# Designing a minibinder for a GNAT-family acyltransferase

How can one small protein grip a strand edge, a helix face rich in alanine, and loops bearing charged side chains? The first offers backbone hydrogen bonds, the second nonpolar packing, and the third salt bridges that must compete with water. That is the problem posed by this site on a predicted GNAT-family N-acyltransferase from Pedobacter antarcticus.

Target sequence: MEILQVNKARTKEELETVFAIRNQIFAGEQGSPAAMESSDDNDAVHYIALMDNNPCGACRWRKTEDGYKLEQFAVLPEFRNKRVGQALLAAALADIPQNSELIYLNAQADAVGLYARFGFAIEGDLFEEDGIQQYRMVKV

Starting binder, 64 residues: MTIIFVYSEYSLEEIKERIRELGLNPDEYIIYDIDTEEVLHIPRRLENYKLPVKFSEEDDDVFL

Folding the sequences together gives this model.
Amino acid sequence: MEILQVNKARTKEELETVFAIRNQIFAGEQGSPAAMESSDDNDAVHYIALMDNNPCGACRWRKTEDGYKLEQFAVLPEFRNKRVGQALLAAALADIPQNSELIYLNAQADAVGLYARFGFAIEGDLFEEDGIQQYRMVKV
Amino acid sequence: MTIIFVYSEYSLEEIKERIRELGLNPDEYIIYDIDTEEVLHIPRRLENYKLPVKFSEEDDDVFL
């Protein structure tokens, strides 16, 4: 029986697992430094997803000058097409303070449709970072 | 708090037994059916909790 758990990653072991998932996807699969651990991780709320107790995905949100930024969504290849990324996004959105502050993210261009279903809209022009075409998207 | 997403293939009794095997405290989780978008279990202190999203089967690659 497959059940998908999503919770905040709080313990050192949980956070090490989050960072391992990020490294595998961004550095290992995409060749991107975006997953490097930084001081921003200290200010973020991290989430871990587990399929039948097997770690399978991660994301985070943090307070920035612009509002609340969602970022670092990663799902291990063997757990794709099971709505793990959507579950992570749903859990994070449920926790972000409901106030007048902006909720936003940078979406890969081919992921815009996913975020649009979750209430995000494109703000501004297509840009490129680390060879990846992206749009800033804001929750309306 | 943990959000537990289940797929509509199983009865509530089967799901609760599996969750018991995982050792999770019923006051610390919500059960959400990801196919029907129904809340199957919610602790009383969270009874007004809502997931603010609509799920789709059409995507699930890794995202930034």

All structures and binding effects here are computed, not measured. Every mutation is in the binder, and each design is compared with the baseline, the best design up to that point.

## T2I, P52I, K54P

What comes of T to I at position 2, P to I at 52 and K to P at 54? T2 touches target Q5 and N7, P52 rests on target L93 and A94, and K54 grazes target Q86, R117 and F118.

The design scores level with the baseline and is not kept. P54 packs against target R117 and F118, but I2 and I52 touch less than before, so gains and losses may cancel.

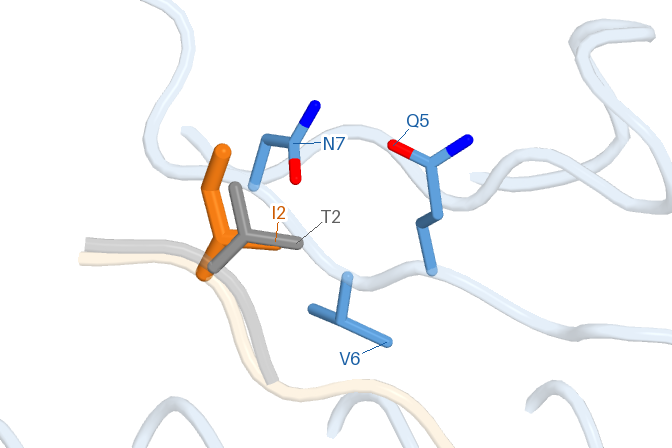
T2I beside target Q5, V6 and N7, with the old side chain gray, the new one orange and the target's residues blue. The close-ups each come from a single predicted structure, whose polar contacts are dashed; the description keeps to bonds found in a majority of the models.

## P52I, K54P, V62E

What if P to I at position 52 and K to P at 54 come with V to E at 62, where valine touches target R80?

This combination is predicted to improve binding and becomes the baseline. P54 again meets target R117 and F118, and binder T2 gains a hydrogen bond to target N7. E62 lies near the like-charged target D110, so its own contacts do not explain the gain.

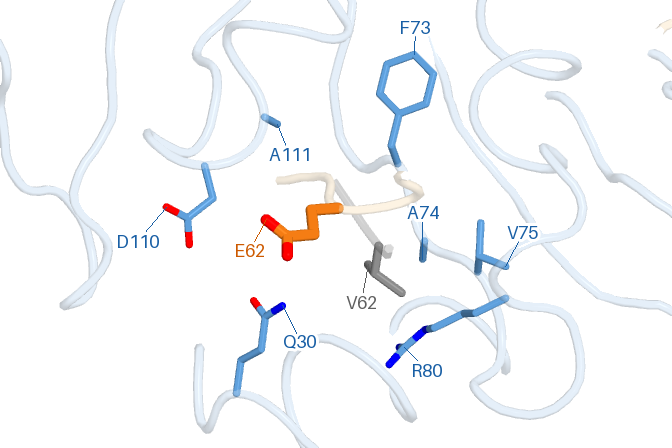
V62E with target F73, V75, R80 and D110.

## Y7R, I15M, D61E

How does the binder take Y to R at position 7, I to M at 15 and D to E at 61? Y7 packs on target E2, M51, K82 and R83, I15 touches target M1, and D61 hydrogen-bonds to the backbone of target G85.

Predicted binding is greatly impaired. M15 keeps its contact, but R7 puts positive charge beside target R83 and E61 loses the backbone bond. Either could be costly.

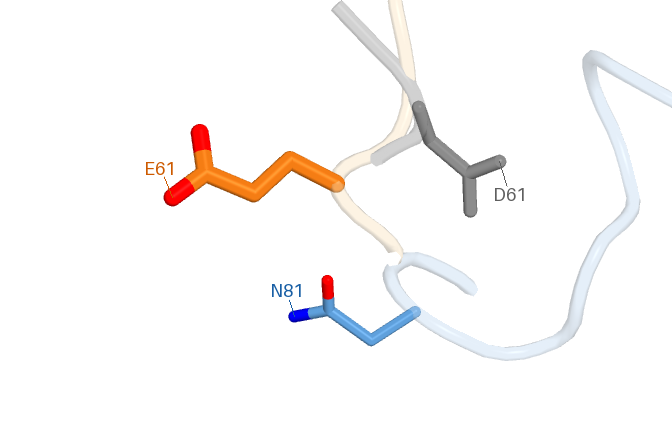
D61E near target N81, with the old binder laid onto the new pose.

## I4Q, I15Y, D35Y

What follows from I to Q at position 4, I to Y at 15 and D to Y at 35? I4 brushes the target's edge strand, I15 touches target M1, and D35 forms a salt bridge with target R83.

The design scores far below the baseline, with no reliable placement on the target. Tyrosine cannot replace the aspartate's charge, but the cause remains uncertain.

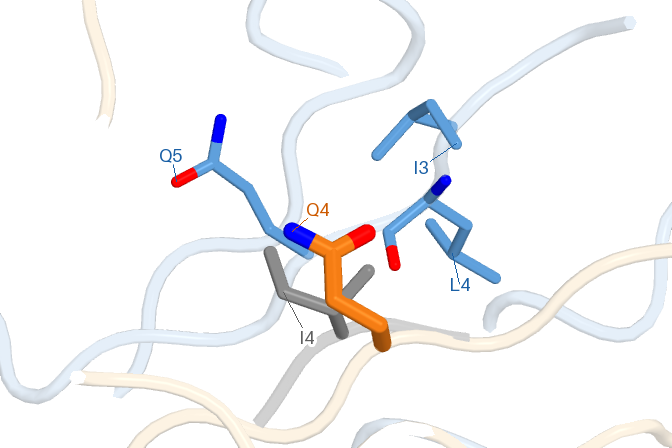
I4Q with target I3, L4 and Q5.

## Y32I, I34M

What about Y to I at position 32, which has no lasting target contact, and I to M at 34, which lies against target R83?

The pair scores above the baseline and is carried forward. Residue 34 now both packs on target R83 and bonds to it through its backbone. Binder E57 gains a salt bridge to that arginine, and binder F55 reaches target F118. The loops may settle better, though neither mutation can be credited alone.

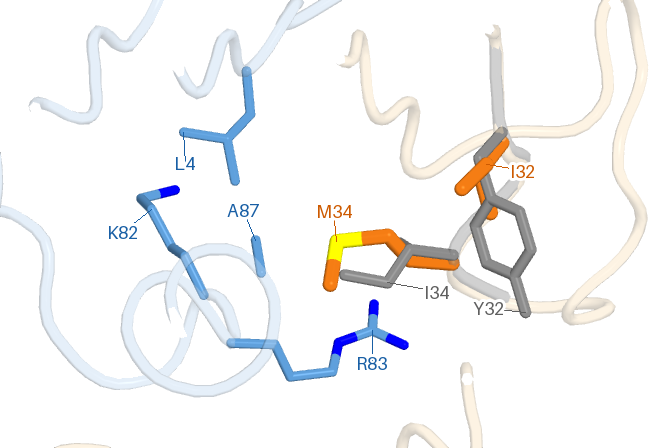
I34M and Y32I with target L4, K82, R83 and A87.

## T2I, Y29V

Do T to I at position 2 and Y to V at 29 matter? T2 hydrogen-bonds to target N7, while Y29 has no steady partner on the target.

Predicted binding is about unchanged, and the baseline stays. I2 trades the hydrogen bond for packing on target Q5 and N7, apparently an even exchange.

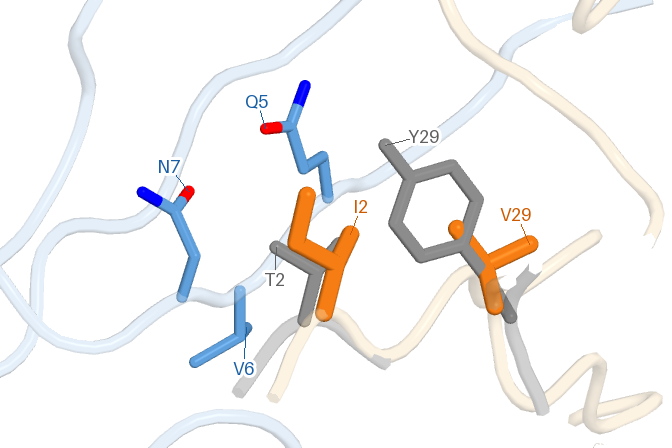
T2I and Y29V with target Q5, V6 and N7.

## T2I, Y29V, R45K

And if T to I at position 2 and Y to V at 29 are joined by R to K at 45, which lacks any steady target contact?

The design scores on a par with the baseline and is not adopted. K45 preserves the charge and finds no target partner either.

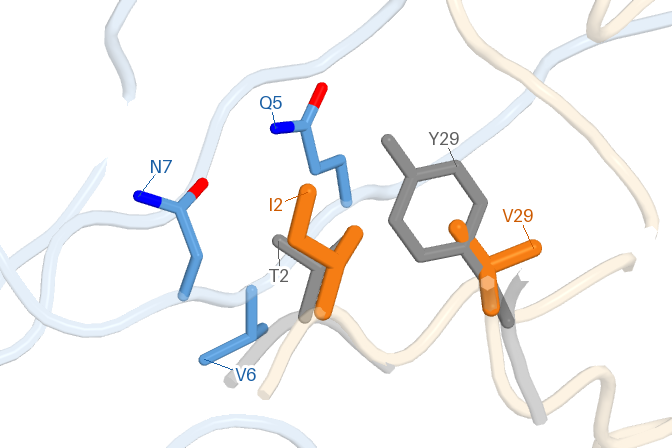
T2I and Y29V beside target Q5, V6 and N7.

## V6A, D59E

What do V to A at position 6 and D to E at 59 do? V6 skims target E2 and I3. D59 has a backbone bond to target Q86, packs on target L114 and R117, and pairs with the arginine's charge.

They are predicted to impair binding. A6 skims the same residues, while E59 retains only the salt bridge. The longer acid may fit less snugly, or alanine may weaken the binder's strand.

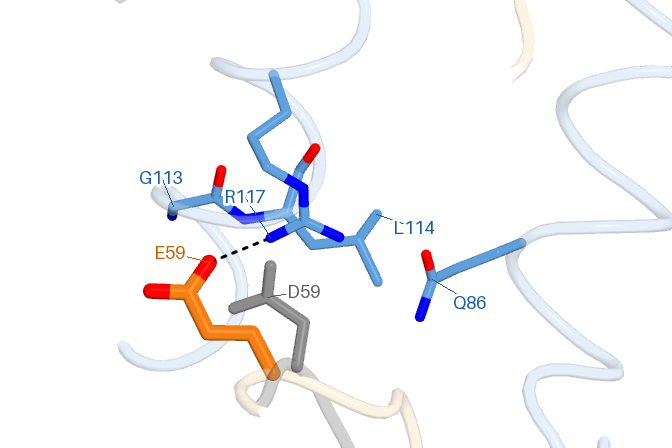
D59E with target Q86, G113, L114 and R117.

## T2I, Y29V, H41F

What happens when T to I at position 2 and Y to V at 29 accompany H to F at 41, another residue without steady target contact?

The design scores about the same, so the baseline stands. I2 packs as before and F41 engages nothing on the target, which probably explains its indifference to the new ring.

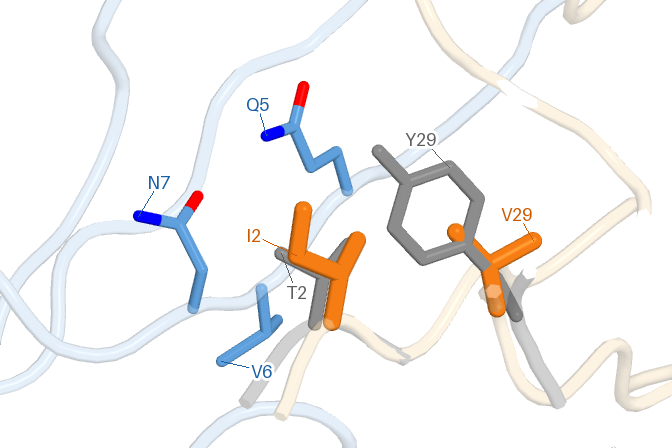
T2I and Y29V next to target Q5, V6 and N7.

## I3F, M34E, I52L

How do I to F at position 3, M to E at 34 and I to L at 52 fare? I3 pairs backbones with target V6 and packs on target A91, M34 lies on target R83, and I52 is peripheral.

The result falls far below the baseline. The strand pairing slips: F3 now bonds to target L4, taking the place binder F5 held. E34 bridges to target R83 but nears the acidic target E2, and L52 loses contact. The larger ring at 3 may favor this shifted register.

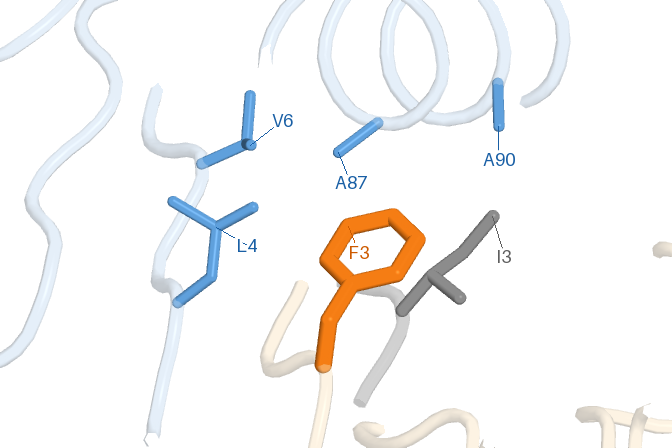
I3F with target L4, V6, A87 and A90, the old binder laid onto the new pose.

## R18F, M34I

What is the effect of R to F at position 18 and M to I at 34, both changes at the interface? R18 packs on target M1 and I3, bonds to the former's backbone and forms a salt bridge with target D52. M34 engages target R83.

The design scores below the baseline. I34 preserves the contacts there, whereas F18 keeps only the packing, so the missing polar bonds are the likelier cause.

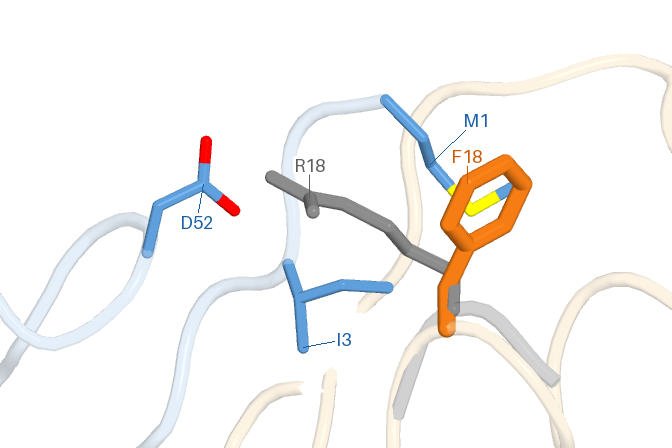
R18F with target M1, I3 and D52.

## F5V, S8A

Where do F to V at position 5 and S to A at 8 lead? F5 pairs backbones with target L4 and packs on target L4, V6, A87 and A90. S8 just grazes target M1.

A large loss of binding is predicted. A8 loses its faint contact, and V5 holds on to target L4 alone. Valine is probably too short to fill the space between strand and helix.

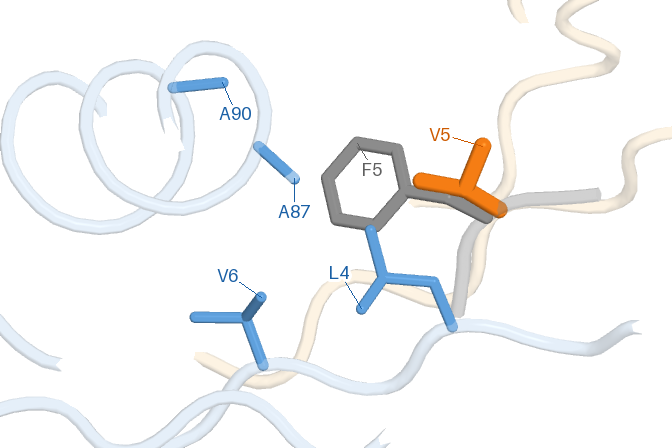
F5V with target L4, V6, A87 and A90.

## M34I, I52P, E62F

What results from M to I at position 34, I to P at 52 and E to F at 62? M34 sits on target R83, I52 brushes target A90, F118 and K139, and E62 brushes target R80 and N81.

This design scores far below the baseline, although I34 keeps its contacts, P52 packs on target A90 and L93, and F62 finds target L114. Those contacts do not explain the drop, but bonds lost from binder M1 and T2 to the target's strand may contribute.

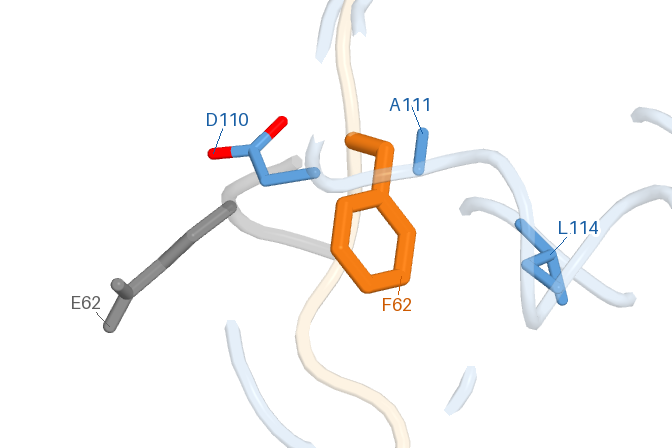
E62F with target D110, A111 and L114, the old binder laid onto the new pose.

## Y49I, P54W, D61M

What of Y to I at position 49, P to W at 54 and D to M at 61? Y49 touches target A94, P54 rests on target R117 and F118, and D61 bonds to the backbone of target V84 and G85.

They are predicted to impair binding severely, and no trustworthy pose emerges. Methionine cannot reproduce the aspartate's bonds and tryptophan may crowd its site, but the effects cannot be separated.

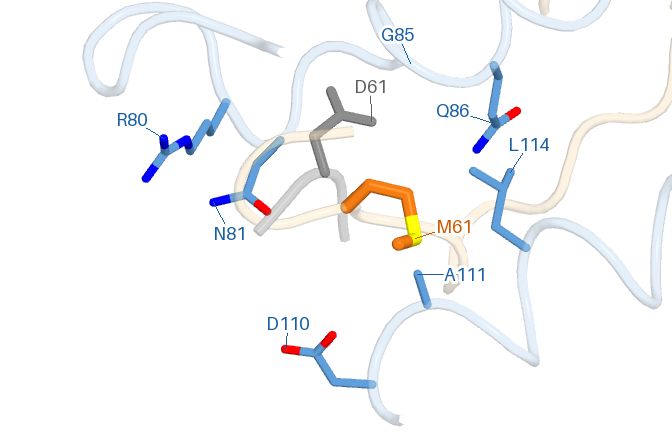
D61M with target R80, N81, G85, Q86 and L114.

## F55Q, D59M, D61Y

How does the loop respond to F to Q at position 55, D to M at 59 and D to Y at 61? F55 packs on target Q86, A90 and F118, D59 pairs with target R117, and D61 holds the backbone of target V84 and G85.

The design scores below the baseline. Q55 makes only a backbone bond to target Q86, and M59 disengages. Y61 moves to target D110, A111 and L114, which seemingly does not repay the losses.

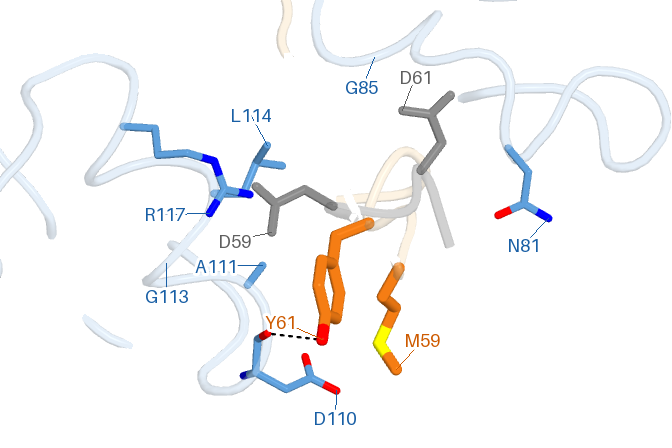
D61Y and D59M with target G85, D110, A111, L114 and R117.

## F5M, E57A

What changes with F to M at position 5, between the target's strand and helix, and E to A at 57, whose glutamate forms a salt bridge with target R83?

Predicted binding is strongly impaired. M5 reaches target L4 and A87 but misses V6 and A90, and A57 cannot form the bridge. Incomplete filling, as with valine at 5, and the lost charge may both count.

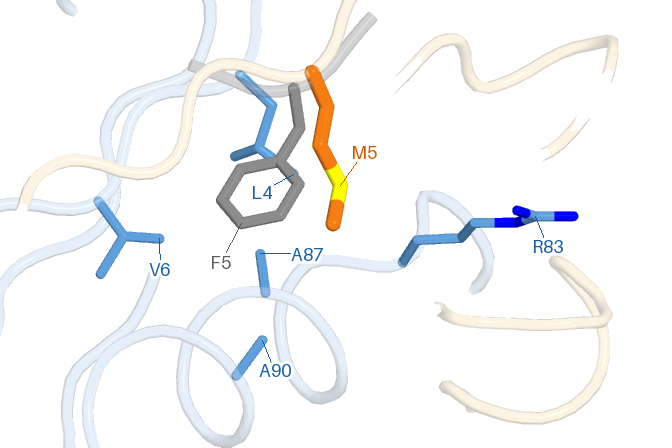
F5M with target L4, V6, R83, A87 and A90.

## M1R, I52D, L64Q

What do M to R at position 1, I to D at 52 and L to Q at 64 bring? Binder M1 pairs backbones with target K8 and packs on target Y47 and D95. I52 is peripheral, and L64 packs on target G85, L114 and Y115.

The design lands far below the baseline. R1 approaches the positive target R10, D52 remains marginal, and Q64 makes only glancing contacts. Charge repulsion and lost nonpolar packing at the chain ends are plausible causes.

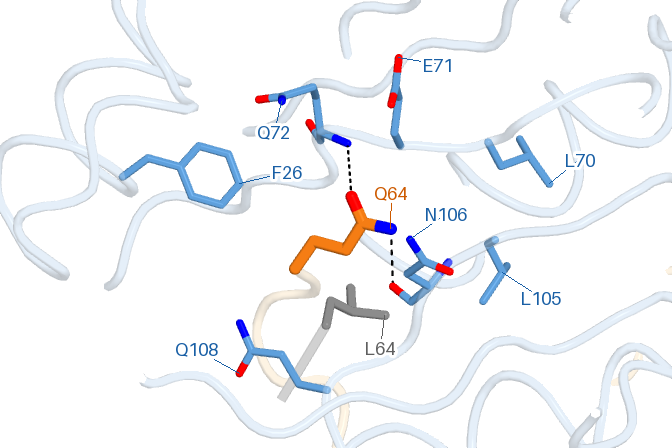
L64Q with target F26, Q72, N106 and Q108, the old binder laid onto the new pose.

## The best design

The best design carries Y32I, I34M, P52I, K54P and V62E. It scores above the starting binder, and its interface is predicted with confidence.

Final sequence: MTIIFVYSEYSLEEIKERIRELGLNPDEYIIIDMDTEEVLHIPRRLENYKLIVPFSEEDDDEFL

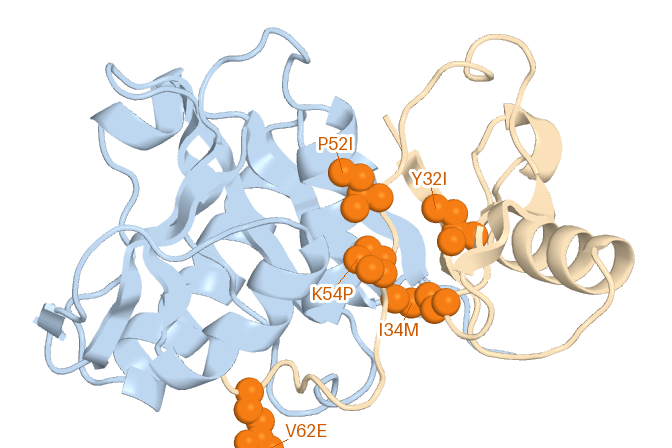
The final complex, with the target pale blue, the binder pale orange and side chains that differ from the start as orange spheres.

## What does this target want from a binder?

The predictions favor a binder strand whose M1, I3 and F5 pair with target K8, V6 and L4, with the F5 ring reaching target A87 and A90. They also favor nonpolar packing on the target's helices from binder P54, F55 and L64.

Around that core, the favored design offers binder D35 and E57 to target R83, alongside packing from binder Y7 and M34. Binder R18 pairs with target D52, binder D59 with target R117, and binder D61 with the backbone of target V84 and G85. Binder positions 2, 29, 41 and 45 tolerate the mutations tried.

Since mutations come in groups, the cautions are inferences. The predictions argue against arginine at binder positions 1 and 7, a ring at 3, smaller side chains at 5, glutamine at 55 or 64, and removing the paired charges or lengthening the aspartates at 59 and 61.